Client: How can a binder cover exposed hydrophobic side chains while also satisfying nearby charges and the backbone of open strand edges? That is the problem at this site on the Gp34 protein from Mycolicibacterium.

Target: MAIGPSNWLINSQWDAALTGIPFVVNQPYVQFHSADPGSGGTSNIIAIDRQAAFFERDTDGHWRTAGAPLEVSVDVGTDVTITHISIHDAFSAGNWMINMVGNQPILVVNGDLLTLSDRIQWTVTDWVS

Starting minibinder: SRFREALAPYLSLLAKPDPTEEEREEAARSFNEILALLGDDETAKERFRRAQARMFEASRGMPLFSAGDAVDPEELARQAREDAEILREELQ

A model of the two together, with the target as the first chain:
Amino acid sequence: MAIGPSNWLINSQWDAALTGIPFVVNQPYVQFHSADPGSGGTSNIIAIDRQAAFFERDTDGHWRTAGAPLEVSVDVGTDVTITHISIHDAFSAGNWMINMVGNQPILVVNGDLLTLSDRIQWTVTDWVS
Amino acid sequence: SRFREALAPYLSLLAKPDPTEEEREEAARSFNEILALLGDDETAKERFRRAQARMFEASRGMPLFSAGDAVDPEELARQAREDAEILREELQ
């Protein structure tokens, strides 16, 4: 099970902090999964295009979807079940940023639209509470 | 019935705060059994879609996908119990 941020993302942040070379993800993309995405976010991919998403940090320190609506059209000839997502820094291939788990499986009937605006959140796990 | 028998363990797992990996896997298996039973039953499938729409509206403001400590486990468990009641009402 590989839920949480990738080593690439964490190391890129530390590299920027310690070297002063900027680290920027110009456009994150959400990828949809029918089960555990695994390391790299390459397992159990539902055959729908990644969706561009926008995130901001709220006053509680959580990153969450913001700005433009995040909507997903399922039109792949069959119903799909979404259980996980991954986020990447490109429409295809690119660098894997993070895997997230759904609070429950979501059925999307073929031809339906799923709206995820304000429905994706994460934080870095606290090492001290 | 087989449908009610499949729904009960799913709802029980759905309502647990902070489930283990094994419990999450069991919930996913229970959900797949429910989907198999819905397959050719258009009435039950429509009721499930309506239940899911109600659950999404009831949980407005909470994430559907998360990582780390983004959501209070007790709040997530409370929402899951409300979801279970919605499912029971629509799929009885």

Consultant: The starting design pairs a short strand with the target's backbone and lays helices against the adjoining surface. All structures and binding changes here are computational predictions, not observations. Residues belong to the binder unless I assign them to the target.

Client: Does binding get worse or better with F31Y+F65L?

Consultant: Much worse, most likely. Originally, helix residue Phe31 rests on target Thr81 and Pro105, while strand residue Phe65 nestles among target Ile82, Ile85, Ile106 and Ile120. The variant has no reliable placement, so contacts cannot explain the loss.

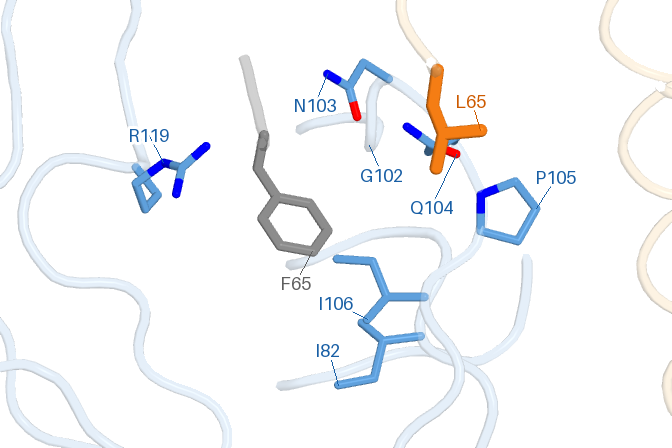
F65L is overlaid on the earlier pose near target Ile82, Ile106 and Arg119, with the old side chain gray, the new one orange and target residues blue. In every panel, a dashed line is a polar contact in that particular model; only those that persist from model to model count as bonds in the text.

Client: Is Y10A+F65L worth synthesizing for tighter binding?

Consultant: No, it is predicted to bind far worse than the start. It removes the Tyr10 ring that lies on target Pro105, along with the Phe65 ring. Lost hydrophobic coverage is plausible, but the pose is again uncertain.

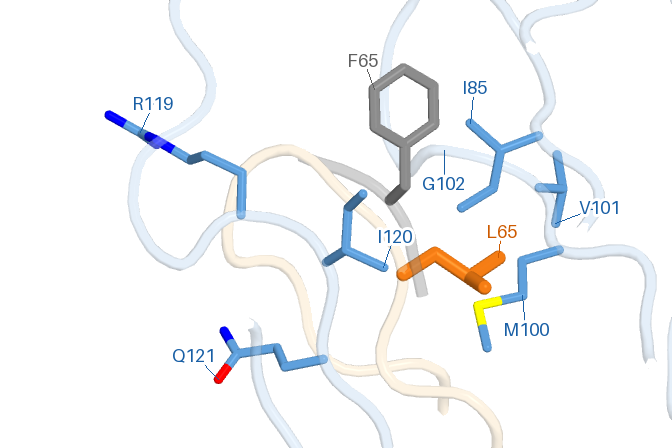
F65L is shown with target Ile85, Val101 and Ile120.

Client: Does A27M weaken or strengthen the association?

Consultant: It is predicted to strengthen it, and becomes the running best. Ala27, in the second helix, makes no lasting contact, whereas methionine reaches target Gln104 and Pro105. Its long, flexible side chain probably covers surface that alanine leaves open.

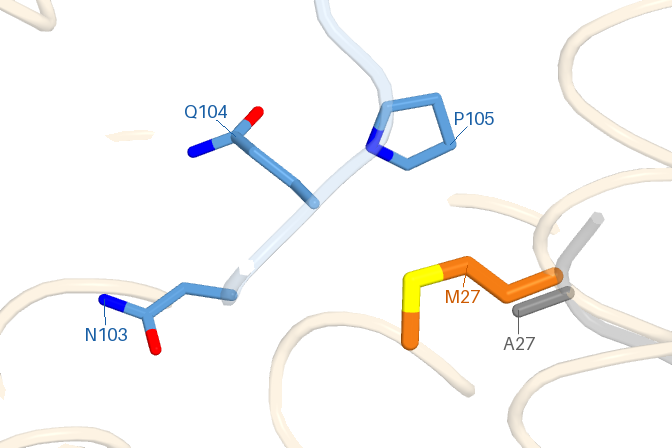
A27M is shown with target Asn103, Gln104 and Pro105.

Client: What is the expected effect of L64D+F65L?

Consultant: It is expected to diminish binding greatly. In the loop before the strand, Asp64 keeps the backbone hydrogen bonds and forms a salt bridge with target Arg119, but leaves target Ile106. Leu65 loses target Ile82, Ile106 and Leu116. The charge pair apparently cannot repay the lost packing.

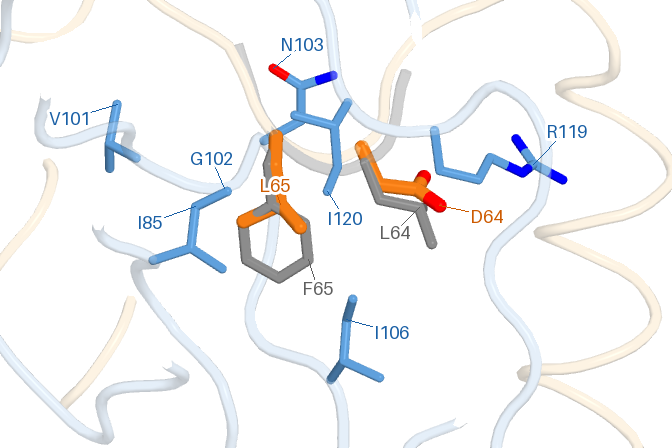
L64D+F65L is shown with target Ile85, Ile106 and Arg119.

Client: Gain, loss or no change from L14Q+M62L?

Consultant: A predicted loss. In the first helix, Gln14 hydrogen-bonds to target Gln104 where leucine packed against it, and Asp83 loses its own bond to that glutamine. Loop position 62 keeps its backbone bond to target Arg119, so suspicion falls on Gln14.

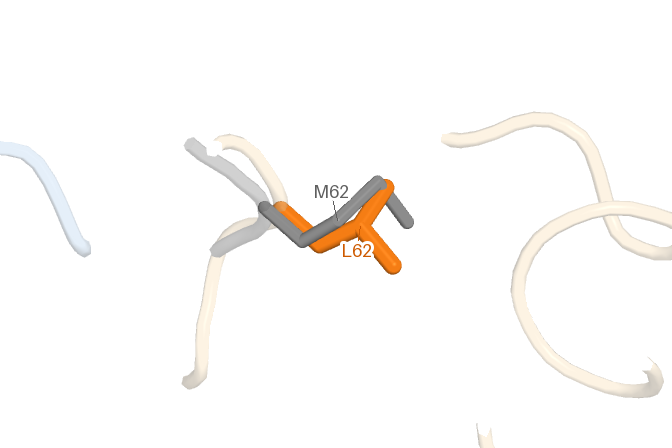
M62L is shown with no target residue close enough to draw.

Client: In which direction does S66D move binding?

Consultant: Neither, by prediction. Aspartate preserves the strand's backbone bond to target Val101, which needs no particular side chain. A few neighboring contacts shift, and the running best still carries only A27M.

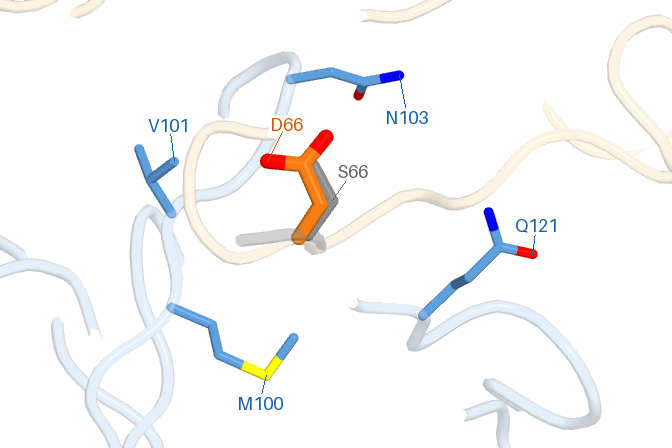
S66D is shown with target Met100, Val101 and Gln121.

Client: Is binding worse or better with K45L+D69N?

Consultant: Most likely neither, as modelled, so neither substitution is kept. Leu45, in the third helix, gives up lysine's salt bridge to target Asp79. Loop position 69 trades a backbone bond to target Thr123 for bonds to target Asp126. These changes may cancel, or each may matter little.

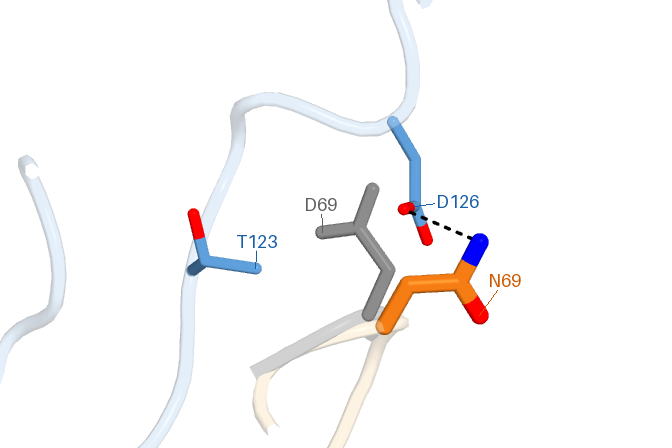
D69N is shown with target Thr123 and Asp126.

Client: Is A67Y+D69S worth making?

Consultant: Yes, it is predicted to bind better, and both substitutions join the running best. Tyr67 retains alanine's backbone pairing with target Gln121 and Thr123, while its ring reaches target Ile3, Gly4, Pro5, Ile98, Met100 and Trp122. Ser69 loses the backbone bond to target Thr123 and only grazes the surface. Covering that largely nonpolar patch is the likelier cause, though the pair is not separated.

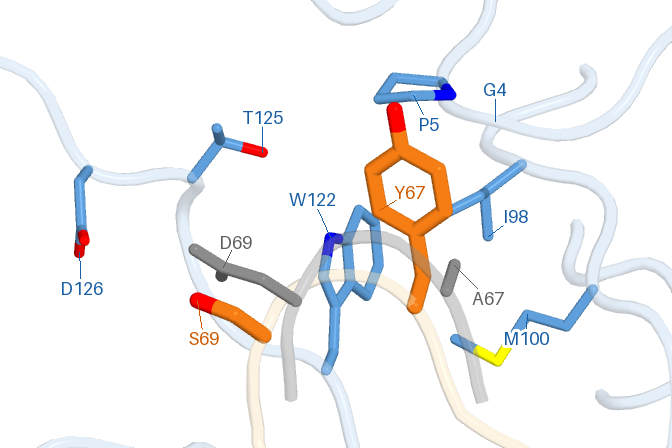
A67Y+D69S is shown with target Pro5, Ile98, Met100, Trp122 and Asp126.

Client: Does R60K+M62L weaken or strengthen the association?

Consultant: It is predicted to do neither, and is not kept. Loop position 60 stays positive and only brushes target Arg119. Position 62 bonds to that arginine through its backbone, which leucine can do just as methionine does.

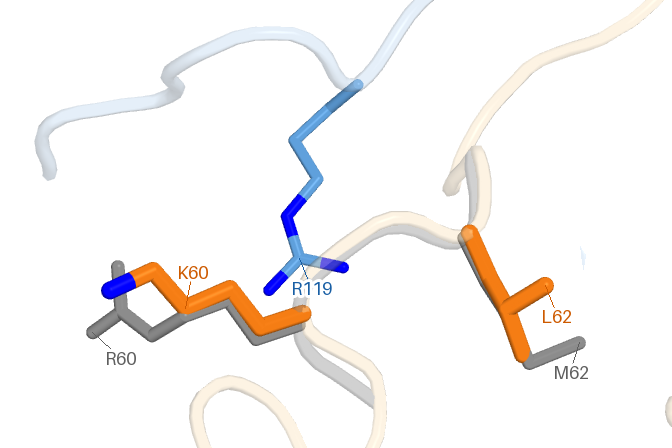
R60K+M62L is shown with target Arg119.

Client: What effect should I expect from Y10V+R60M?

Consultant: Expect greatly diminished binding. Tyr10 now only skims target Gln104 and Pro105, but in the variant position 10 disengages, and Leu14 and Met27 both lose their packing against target Gln104. Met60 stays as peripheral as arginine. Perhaps the tyrosine braces its neighbors.

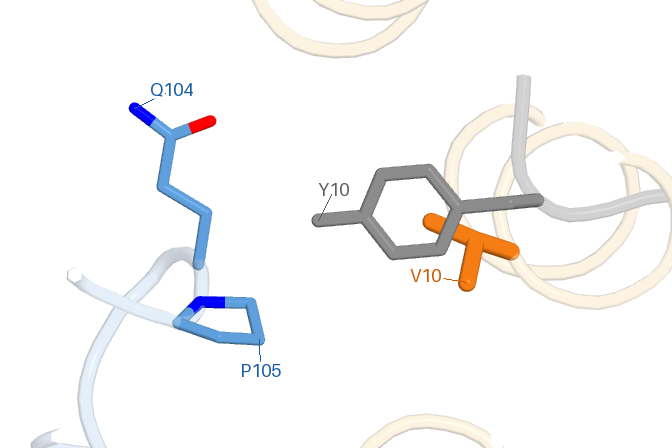
Y10V is shown with target Gln104 and Pro105.

Client: Gain, loss or no change from L38I+S66D?

Consultant: A predicted gain, and both enter the running best. Ser66 now lies against target Gln121, and aspartate adds a hydrogen bond to it. Position 38, in the second helix, has no persistent target contact either way. Since S66D alone looks neutral in the earlier background, the benefit may depend on the altered strand or on Ile38.

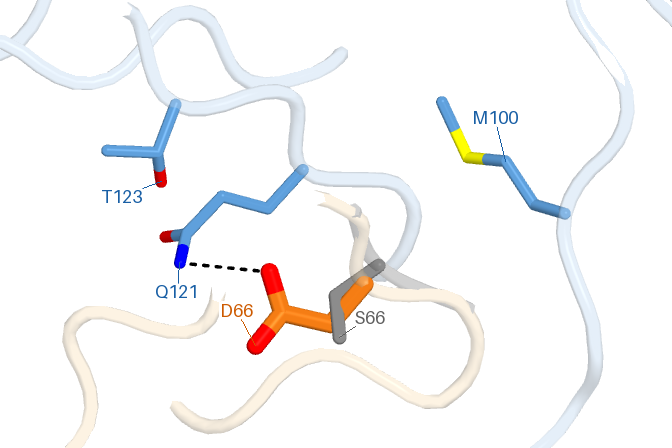
S66D is shown with target Met100, Gln121 and Thr123.

Client: Which way does binding move with L64A?

Consultant: Downward: predicted binding deteriorates. Alanine keeps the backbone bonds to target Asn103 and Arg119 but loses leucine's packing against that arginine. This lone substitution suggests that nonpolar bulk is useful even beside a charged residue, whose hydrocarbon stem can be covered.

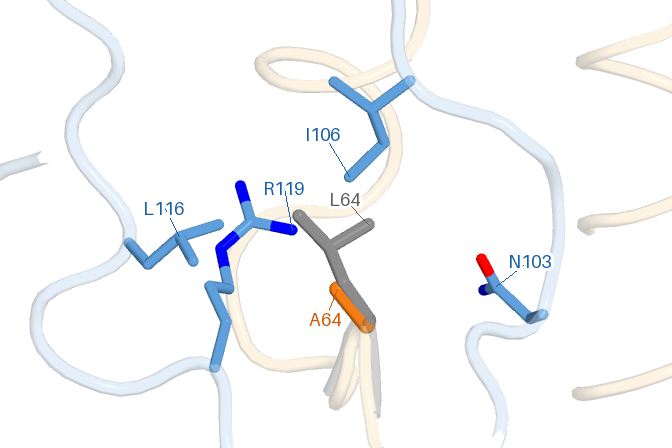
L64A is shown with target Asn103, Ile106, Leu116 and Arg119.

Client: Does binding get worse or better with Y10F+Q52R?

Consultant: Much worse, according to the prediction. Arg52, in the third helix, keeps glutamine's bond to the backbone of target Leu107 and adds a salt bridge to target Asp112, but both it and Leu35 stop packing against that leucine. Phe10 lacks the hydroxyl and settles on target Pro105. Uncovering the leucine may be costly, though either substitution could be responsible.

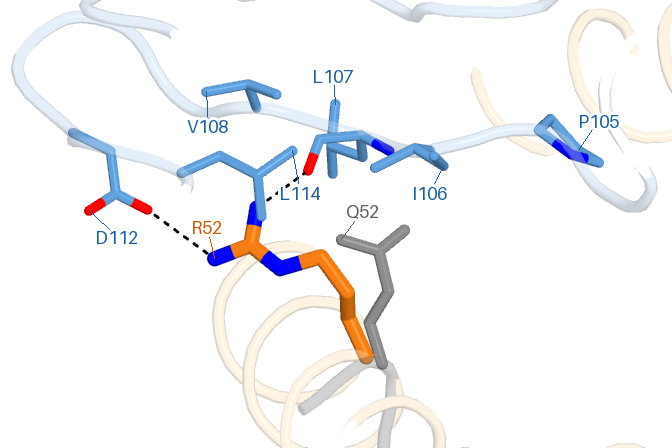
Q52R is shown with target Ile106, Leu107, Asp112 and Leu114.

Client: Is M27A+Y67L worth synthesizing?

Consultant: No, it is expected to bind far worse. Ala27 withdraws from target Gln104 and Pro105. Leu67 keeps the strand pairing but no longer reaches target Ile3, Pro5 or Met100. Both shrink side chains associated with earlier gains, which suggests that their reach matters.

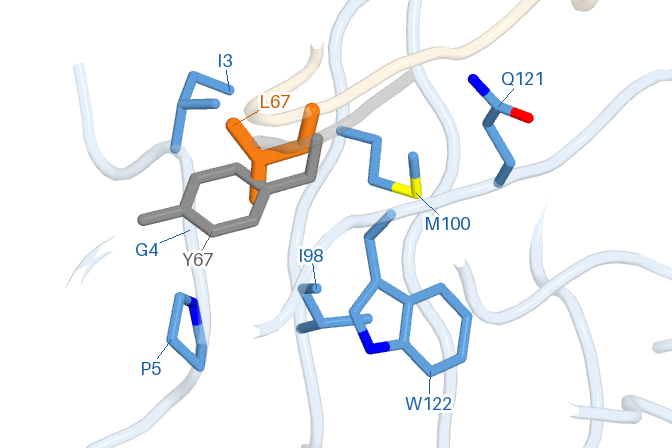
Y67L is shown with target Ile3, Pro5, Ile98 and Met100.

Client: Does F31H+F56D weaken or strengthen the association?

Consultant: It weakens it sharply in the prediction. His31 keeps target Leu107 but loses target Thr81 and Pro105. In the third helix, Asp56 exchanges phenylalanine's packing against target Ile106 and Leu114 for a salt bridge to target Arg119. Polar groups seem poor covers for these mostly greasy surfaces.

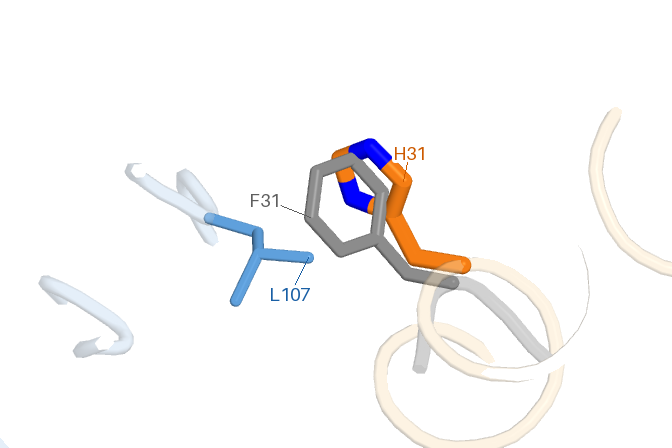
F31H is shown near target Leu107, with the old binder overlaid on the new pose.

Client: Briefly, what is the expected effect of F56L+F65Q?

Consultant: It is expected to diminish binding greatly. Leu56, though hydrophobic, also loses target Ile106 and Leu114. Gln65 leaves the hydrophobic cluster and loses the backbone pairing with target Arg119 and Gln121, hinting that the phenyl ring helps seat the strand.

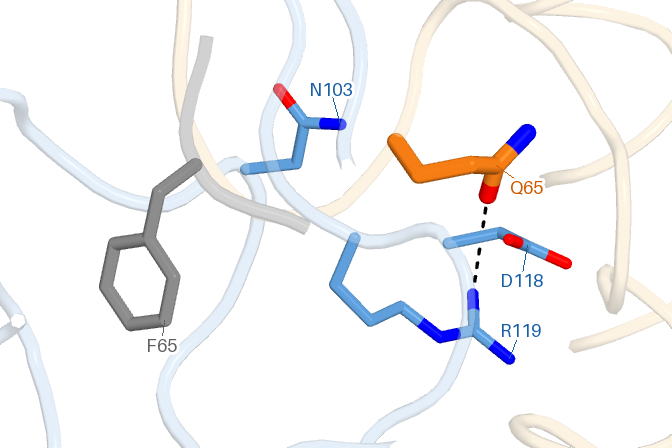
F65Q is shown near target Asn103, Asp118 and Arg119, with the old binder overlaid on the new pose.

Client: Gain, loss or no change from L14T+K45I?

Consultant: A predicted loss. Thr14 replaces packing against target Gln104 with a hydrogen bond, and Ile45 forfeits the salt bridge to target Asp79. Because K45L+D69N tolerates losing that bridge, and the Gln14 variant also suffers, position 14 is the likelier cause.

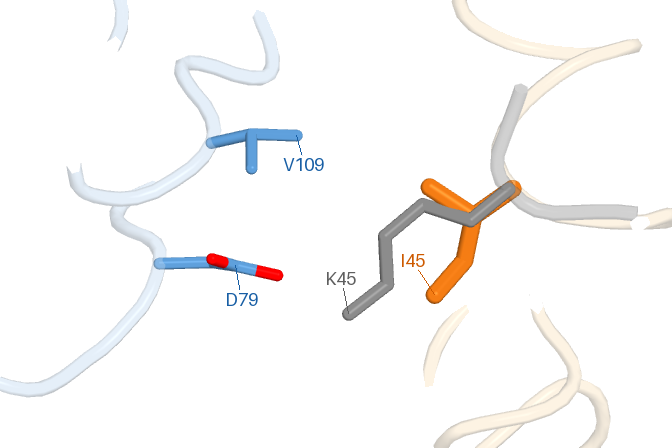
K45I is shown with target Asp79 and Val109.

Client: Which way does binding move when F31Y+F65L is applied to the running best?

Consultant: Steeply downward, by prediction. Tyr31 adds a hydroxyl to a ring lying on target Thr81, Pro105 and Leu107, and Leu65 removes the strand's nestled phenyl ring. Again no dependable pose emerges, so the new contacts are unknown.

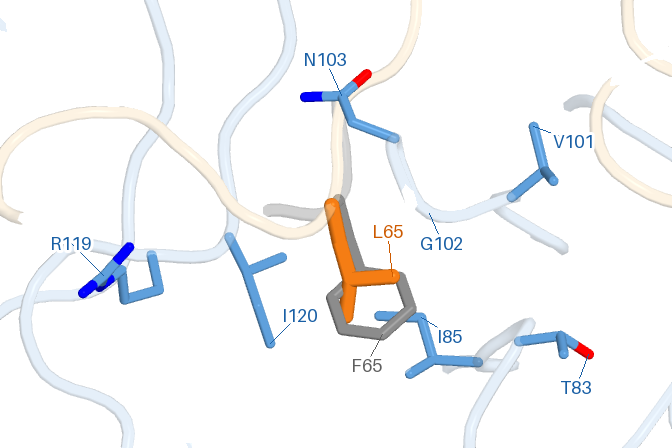
F65L is shown with target Thr83, Ile85, Val101 and Ile120.

Client: Which design comes out best overall?

Consultant: The one carrying A27M+L38I+S66D+A67Y+D69S. It is predicted to bind far better than the start, with a confidently modelled interface.

Final sequence: SRFREALAPYLSLLAKPDPTEEEREEMARSFNEILALIGDDETAKERFRRAQARMFEASRGMPLFDYGSAVDPEELARQAREDAEILREELQ

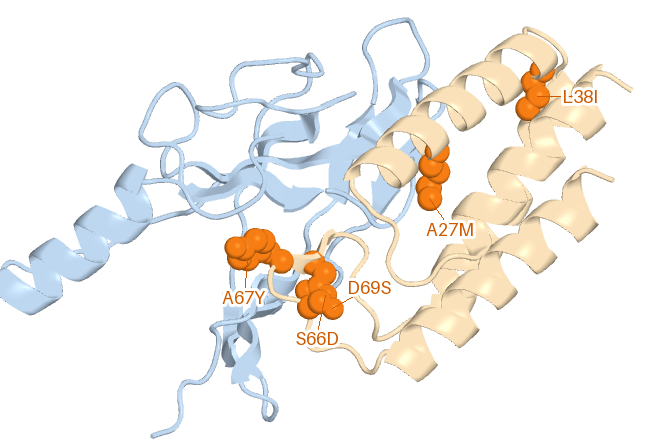
The final complex shows the target in pale blue and the binder in pale orange, with side chains that differ from the start as orange spheres.

Client: What does this target want from a binder?

Consultant: The predictions favor a strand paired with target Arg119, Gln121 and Thr123 and bearing large aromatics: Phe65 in the isoleucine-rich cluster, and Tyr67 across target Pro5, Ile98 and Met100. Asp66 between them is at least tolerated. Around the strand they favor nonpolar coverage, with Leu64 on target Arg119, Leu14 and Met27 at target Gln104, Phe31 over target Pro105 and Leu107, and Phe56 on target Ile106 and Leu114. Tyr10 and Gln52 look worth keeping, while positions 60 and 62 seem more permissive. The evidence is cleanest for Met27 and Leu64, whose contributions are isolated.

They disfavor shrinking these hydrophobic side chains or trading their packing for a salt bridge or hydrogen bond. Every variant that replaces Phe65 is predicted to fare far worse, although each also carries another substitution.